Q: How does a nanobody grip a protein surface where nonpolar side chains lie among charged ones and exposed backbone? Covering the nonpolar parts is favorable, but any polar group stripped of water needs a new partner. The target here is a bacterial aldoketomutase, possibly just one domain of it.

Target sequence: MQLAHTMIRVKDLDATLAFYTKFIGLKEVRRASIGDEATLVFLTDDAGAYHIELTHNHGVDEYELGNQFGHLAFYVDDLEPIVEKAETIGMWYRRSKPTMNSKYIFVKDPNGYDVEILEKKKG

Starting nanobody: QLQLVESGGGLVQAGGSLRLSCTASGSAKIMGWFRQGPGKEREFVAYILILLDIKYYADSVKGRFTISRDNAKNTLYLQMNSLKSEDTAVYYCAARRGAGSEDFVWGKGTRVTVSS

Predicted structure:
Amino acid sequence: MQLAHTMIRVKDLDATLAFYTKFIGLKEVRRASIGDEATLVFLTDDAGAYHIELTHNHGVDEYELGNQFGHLAFYVDDLEPIVEKAETIGMWYRRSKPTMNSKYIFVKDPNGYDVEILEKKKG
Amino acid sequence: QLQLVESGGGLVQAGGSLRLSCTASGSAKIMGWFRQGPGKEREFVAYILILLDIKYYADSVKGRFTISRDNAKNTLYLQMNSLKSEDTAVYYCAARRGAGSEDFVWGKGTRVTVSS
Repeated sequence: MQLAHTMIRVKDLDATLAFYTKFIGLKEVRRASIGDEATLVFLTDDAGAYHIELTHNHGVDEYELGNQFGHLAFYVDDLEPIVEKAETIGMWYRRSKPTMNSKYIFVKDPNGYDVEILEKKKG
Repeated sequence: QLQLVESGGGLVQAGGSLRLSCTASGSAKIMGWFRQGPGKEREFVAYILILLDIKYYADSVKGRFTISRDNAKNTLYLQMNSLKSEDTAVYYCAARRGAGSEDFVWGKGTRVTVSS
């Protein structure tokens, strides 16, 4: 059994691509169409084993996020350059409390999904 | 120093469209739109992180409004489609020059009235 991907539905494919490729740093590895109905874009990290699928359903202008889904999460080796990048571009973020055992920030993607960026622990 | 001038407001029937414009007198890293309806507090509509062209929308306008920018003209746009009576408000352009702790600079607003 190997993890393949998580799919999220997106309202604005270009804005979502800008967030995940330019800010997060994922790369597009595949794109597909389902007729005239949907565009699928697959993103991955440098390891290439697991994907995030962005699904843009054409003509759908409303989604209900609900309260049950949590968030996506990404590791980085050093969090501070990511914080500096967020500040440089004006992106809102929330830091972990100083009392937490892990160091992370939360941001929101253009669809309103919570995204956690956490620093790998050394050692 | 940063000044914002909105235009494009007016009266429109429900289901109709309007395009708002905002011209900035200087550079900003974030530009966006807020609105204030009668007797309500000012609420977020949409904004753009200019350097990476990352766009965010309020749930109430999802799929109906599109924010865009013409960098050469230093002008922000809000295309409003499928307008509802609930969209009746004064729409304010807002901008920040830098990091997220700065206060927004506000325009004077442009009125949008959606008749049923």

A: Every structure and binding effect described here is predicted by computation rather than measured. Residues are numbered sequentially along each chain, not by an antibody scheme.

At the start, binder Leu49, Leu51 and Leu52 gather around target Ile89, at the end of a helix, with binder Lys29 and Ile30 alongside. Binder Ile54 and Lys55 lie against another helix, and binder Tyr56 reaches the target stretch from Lys108 to Pro110. Each candidate is made from the best design so far, the template, and compared with it.

Q: What does Leu52Glu do in the binder?

A: Predicted affinity falls. Leu52 nestles against target Lys22, Phe23 and Ile89, and with glutamate there is no reliable model of the complex. Although a lysine is nearby, placing a carboxylate against nonpolar side chains probably costs more than any charge pairing returns.

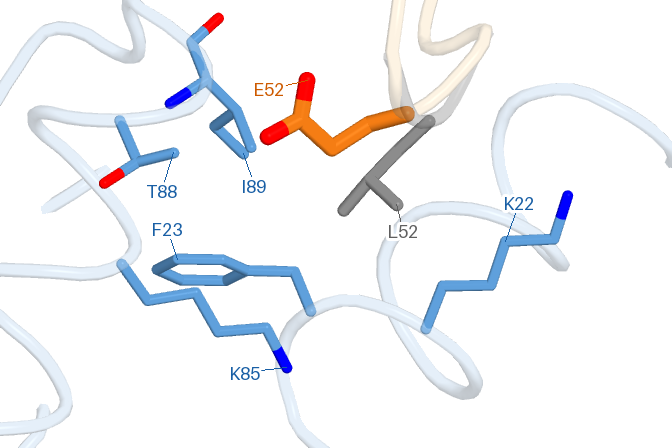
Leu52Glu, with the old side chain in gray, the new one in orange and target residues, including Lys22, Phe23 and Ile89, in blue. Throughout, dashed lines are the polar contacts of just the one model drawn; the description keeps to bonds found in a majority of the models.

Q: What about Asp53Ser + Tyr56Ser?

A: The pair makes predicted affinity fall. Asp53 only grazes target Ala18, whereas Tyr56 hydrogen-bonds to the backbone of target Lys108 and lies along Lys108, Asp109 and Pro110. The candidate cannot be placed with confidence. Losing the tyrosine is the likelier cause, though the changes are not separated.

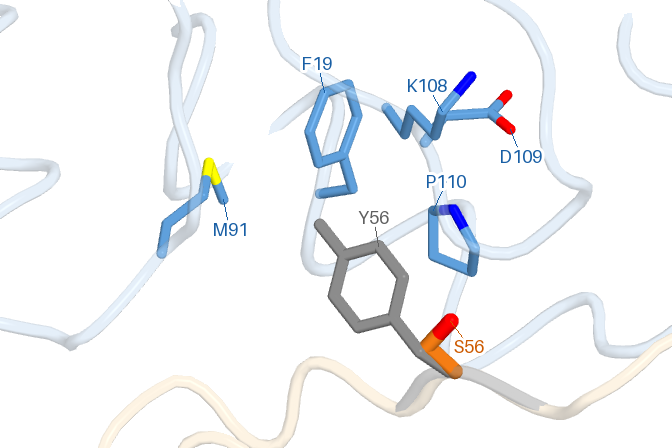
Tyr56Ser, shown with target Lys108, Asp109 and Pro110.

Q: How does Lys29Tyr + Leu51Ser fare?

A: Its predicted affinity falls. In the template, Lys29 hydrogen-bonds to the backbone of target Thr88, and Leu51 covers Thr88 and Ile89. Either change could loosen the hold on this helix end, but the candidate has no trustworthy bound structure to show how.

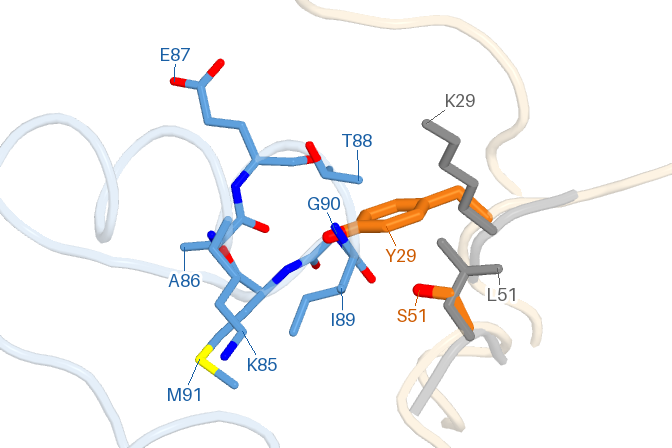
Lys29Tyr + Leu51Ser, shown with the target segment from Lys85 to Met91.

Q: And Tyr56His?

A: Predicted affinity falls, so the starting design remains the template. No clear binding arrangement emerges. Histidine is aromatic but shorter than tyrosine, and it may be unable both to reach the backbone of target Lys108 and to cover Asp109 and Pro110.

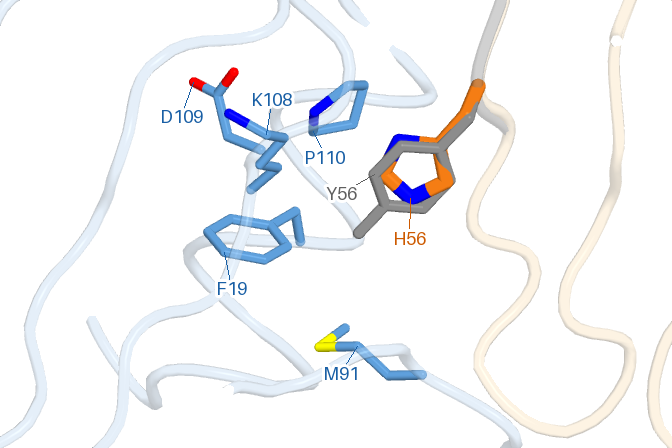
Tyr56His, shown with target Phe19, Met91 and Lys108 to Pro110.

Q: What comes of Leu52Tyr + Gly100Asn?

A: Predicted affinity rises, and this candidate becomes the template. Tyr52 keeps leucine's contacts with target Lys22, Phe23 and Ile89 and extends to Lys85. An aromatic ring can lie against the carbon chains of lysines while leaving their charges in water. Where Gly100 has no lasting contact, Asn100 touches and hydrogen-bonds to target Glu87. Either change, or both, could supply the gain.

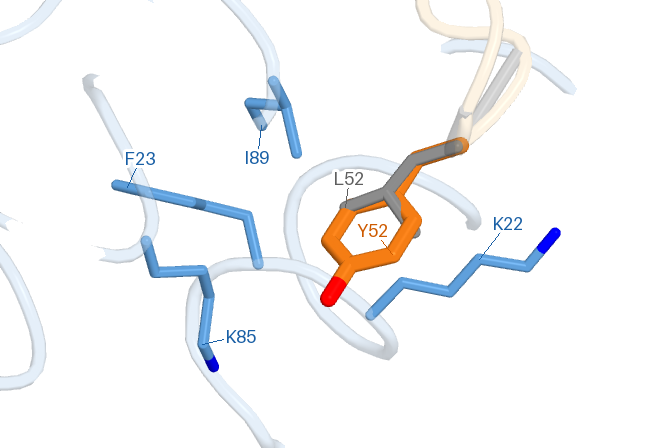
Leu52Tyr, shown with target Lys22, Phe23, Lys85 and Ile89.

Q: What happens with Ala99Val?

A: On this template, predicted affinity falls. Ala99 rests against target Glu87, and the valine candidate has no dependable placement. A branched side chain may not fit the loop as it sits here, though the contacts do not establish that.

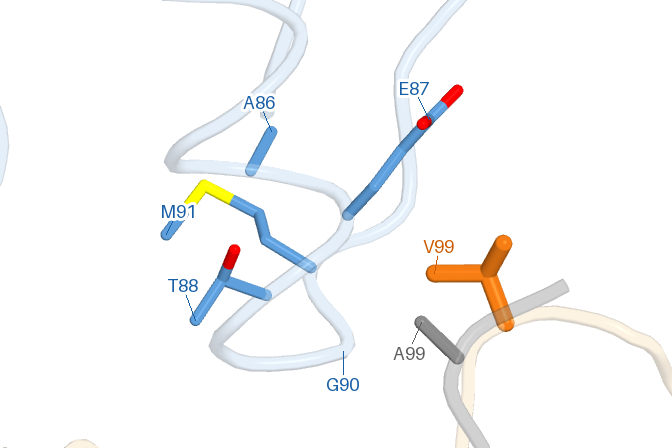
Ala99Val, shown with target Ala86, Glu87, Gly90 and Met91.

Q: What is the effect of Tyr52Lys?

A: Predicted affinity falls sharply. The ring lying among target Lys22, Phe23, Lys85 and Ile89 is gone, and the binding geometry becomes uncertain. A positive charge would plausibly be repelled by the target lysines. Since glutamate also does poorly here, the position seems to prefer an uncharged side chain with ample nonpolar surface.

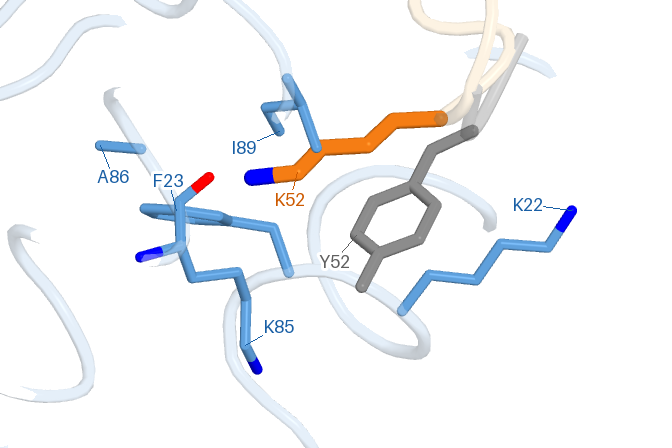
Tyr52Lys, shown with target Lys22, Phe23, Lys85 and Ile89.

Q: And Lys55Val?

A: Predicted affinity holds about level, and the template keeps Lys55. The lysine only brushes target Asp12, Ala15 and Pro110, and valine likewise skims Ala15 and Pro110. Binder Lys62 picks up contact with target Lys11, to no evident benefit. Position 55 appears peripheral.

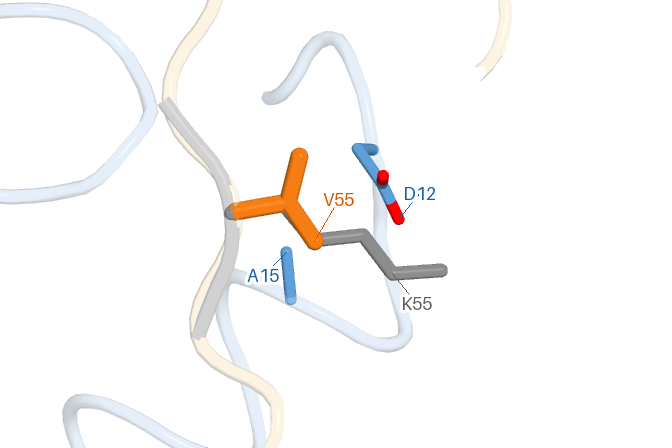
Lys55Val, shown with target Asp12 and Ala15.

Q: What does Ile30Val do?

A: It brings a rise in predicted affinity and is carried forward. Both side chains sit against target Gly90, but binder Arg96 now hydrogen-bonds to that glycine's backbone. Glycine leaves its main chain accessible, and trimming a carbon from the binder may let the arginine approach it.

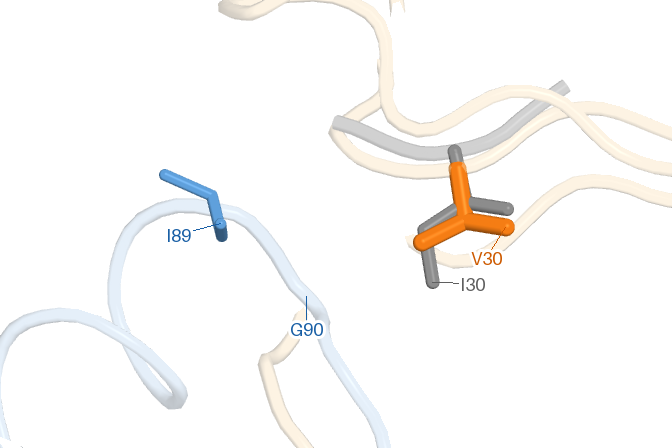
Ile30Val, shown with target Ile89 and Gly90.

Q: How about Ser101Pro?

A: Predicted affinity rises, and Pro101 joins the template. Serine makes no consistent contact, whereas proline lies against target Trp92. Proline rings pair well with aromatic faces, and the restricted backbone may also steady the binder loop.

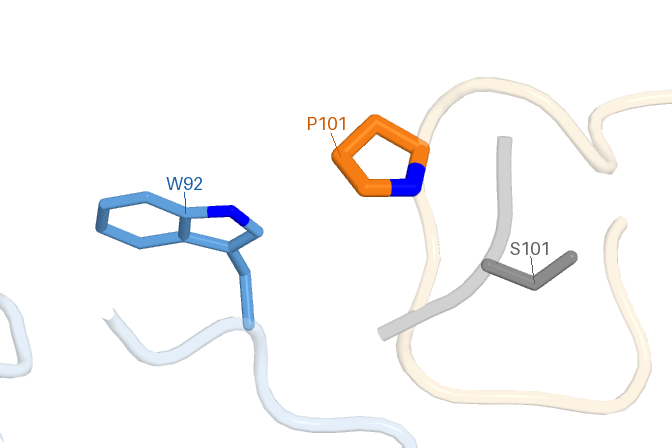
Ser101Pro, shown with target Trp92.

Q: What follows from Leu51Asn + Ala99Asp?

A: There is a large fall in predicted affinity. Leu51's contact with target Ile89 gives way to faint asparagine contacts with Ala15 and Ala18, and position 99 moves from target Glu87 and Gly90 to Thr88. The whole binder shifts. Its Leu49 gains target Gly90 and its Ile54 gains Pro110, but its Lys29 loses both Thr88 and a hydrogen bond to the Glu87 backbone, and its Val30 leaves Gly90. Lost nonpolar contact and repulsion between Asp99 and target Glu87 could each contribute.

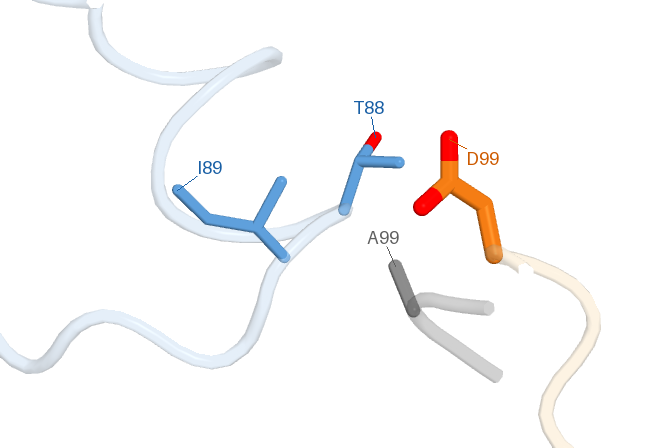
Ala99Asp, shown with target Thr88 and Ile89.

Q: What does Ala99Val do on the present template?

A: This time predicted affinity rises, and valine is kept. Alanine touches target Glu87 and Gly90, while valine adds Met91 and Tyr93. Binder Lys29 also gains contact with Gly90. The template has acquired Val30 and Pro101 since the earlier attempt, and these may position the loop so that the extra methyl groups find a surface to cover. The same change can have opposite effects in different surroundings.

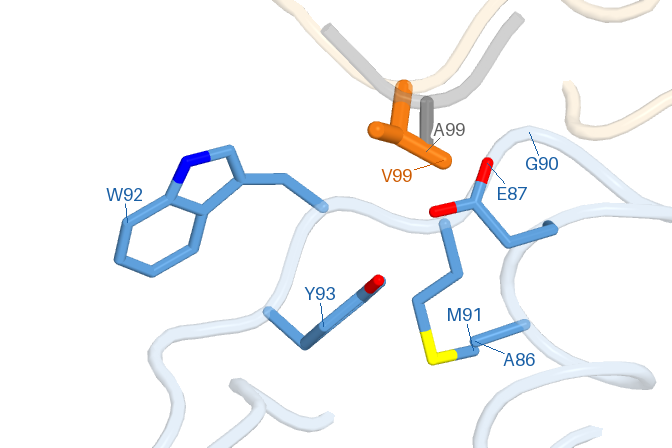
Ala99Val, shown with target Glu87, Gly90, Met91 and Tyr93.

Q: And Pro101Lys?

A: With lysine, predicted affinity falls. It still contacts target Trp92, and binder Tyr56 even gains contact with target Lys108, so the contacts alone do not explain the result. Proline's rigidity or ring shape may be what counts.

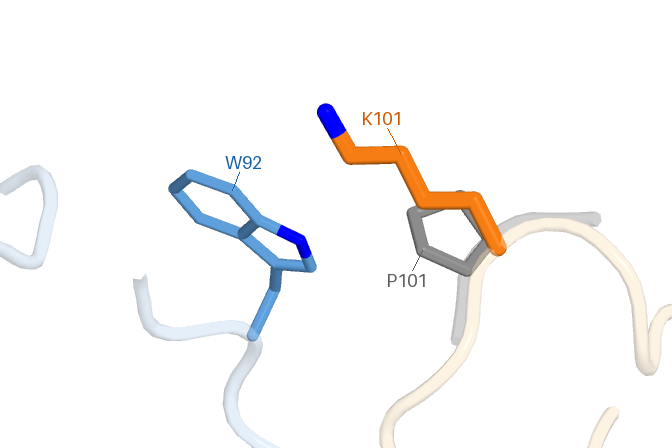
Pro101Lys, shown with target Trp92.

Q: How does Lys29Thr + Tyr52Leu compare?

A: Predicted affinity falls below the template's. Lys29 hydrogen-bonds to the backbone of target Glu87 and runs along Thr88, Ile89 and Gly90, which the shorter threonine scarcely reaches. Leu52 retains target Lys22, Phe23 and Ile89 but gives up Lys85. Both changes shed contacts, so neither can take the blame alone.

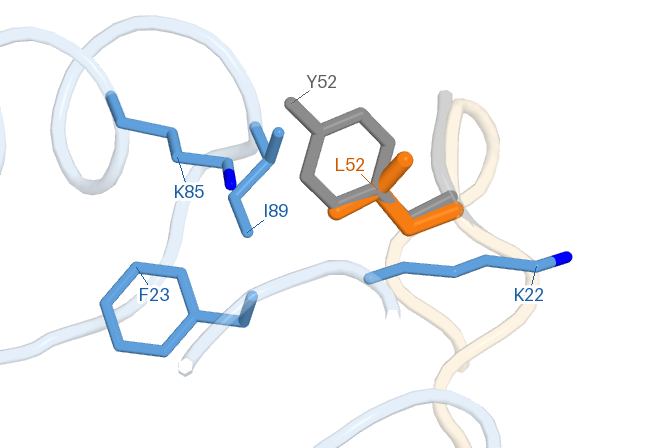
Tyr52Leu, shown with target Lys22, Phe23, Lys85 and Ile89.

Q: What about Val99Gly?

A: Predicted affinity falls steeply. Valine's contacts with target Glu87, Gly90, Met91 and Tyr93 disappear. Binder Lys29 also loses Gly90 and its hydrogen bond to Glu87, and binder Pro101 leaves Trp92, although binder Leu49 gains Gly90. Valine seems to seat the surrounding residues as well as make contacts of its own.

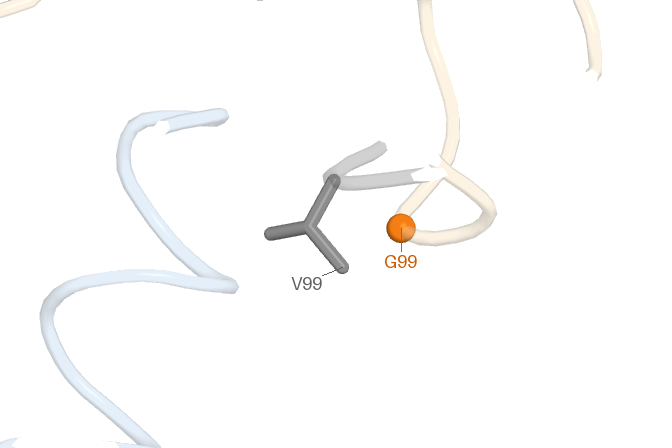
Val99Gly, shown in close-up on the binder.

Q: What is the result of Leu49Lys + Val99Asn?

A: The fall in predicted affinity is large. Leu49 ordinarily covers target Ile89 and Met91, and Val99 meets Met91 and its neighbors. With both replaced, no convincing complex is modelled. Burying charged or polar groups on this patch is probably costly, but the share of each change is unknown.

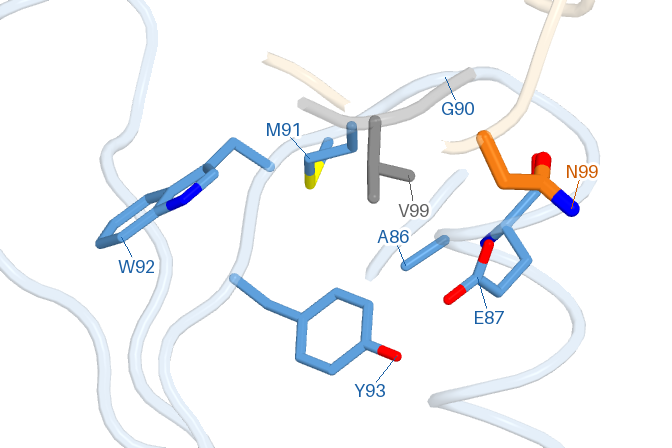
Val99Asn, shown with target Glu87, Gly90, Met91 and Tyr93.

Q: And Val99His?

A: Predicted affinity falls a long way, and Val99 stays. Histidine keeps target Glu87 and Tyr93 but misses Gly90 and Met91, and binder Lys29 loses Gly90 too. The larger, more polar ring apparently cannot settle against the target loop as valine does.

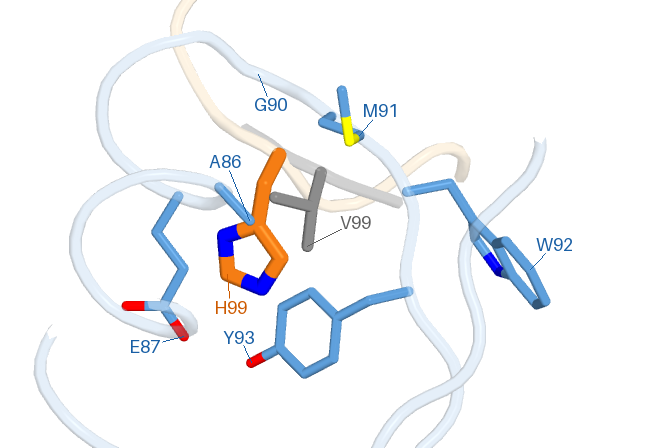
Val99His, shown with target Glu87, Gly90, Met91 and Tyr93.

Q: Which design comes out best overall?

A: It is the one carrying Ile30Val + Leu52Tyr + Ala99Val + Gly100Asn + Ser101Pro. Its predicted affinity is far above that of the start, and its interface is modelled with moderate confidence.

Final nanobody: QLQLVESGGGLVQAGGSLRLSCTASGSAKVMGWFRQGPGKEREFVAYILILYDIKYYADSVKGRFTISRDNAKNTLYLQMNSLKSEDTAVYYCAARRGVNPEDFVWGKGTRVTVSS

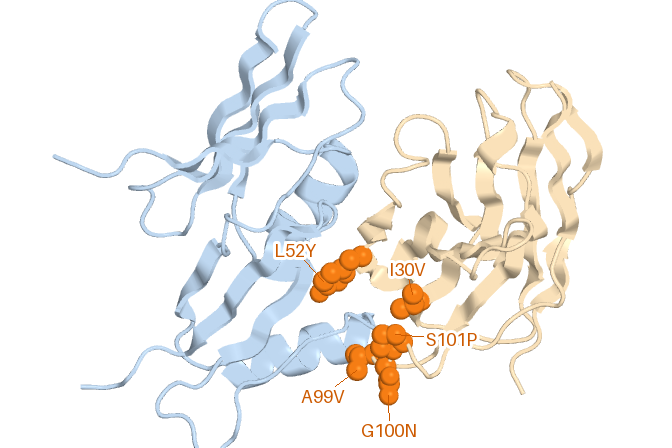
The whole final complex, with the target in pale blue, the binder in pale orange and side chains that differ from the start as orange spheres.

Q: What does this target want from a binder?

A: The predictions favor close nonpolar cover of target Ile89 through Tyr93. On the binder, that means leucines at 49 and 51, a compact valine at 30, proline at 101 against target Trp92 and, with those in place, valine at 99. They also favor a large uncharged residue such as tyrosine at 52, spanning the two helices, while Ile54 covers target Ala18 and Phe19.

Around this core, the favored design hydrogen-bonds to the target backbone through long side chains: binder Lys29 to Glu87, Arg96 to Gly90 and Tyr56 to Lys108. Binder Asp59 forms a salt bridge with target Lys11, which binder Lys62 also touches. Asn100 does not keep its contact with Glu87 in the final model, so its role is uncertain, and position 55 accepts lysine or valine.

The predictions argue against either charge at 52, a shorter side chain at 56, lysine at 101, and glycine or histidine at 99. With less certainty, because those changes come in pairs, they also disfavor replacing Lys29, putting polar residues at 49 or 51, and putting aspartate or asparagine at 99.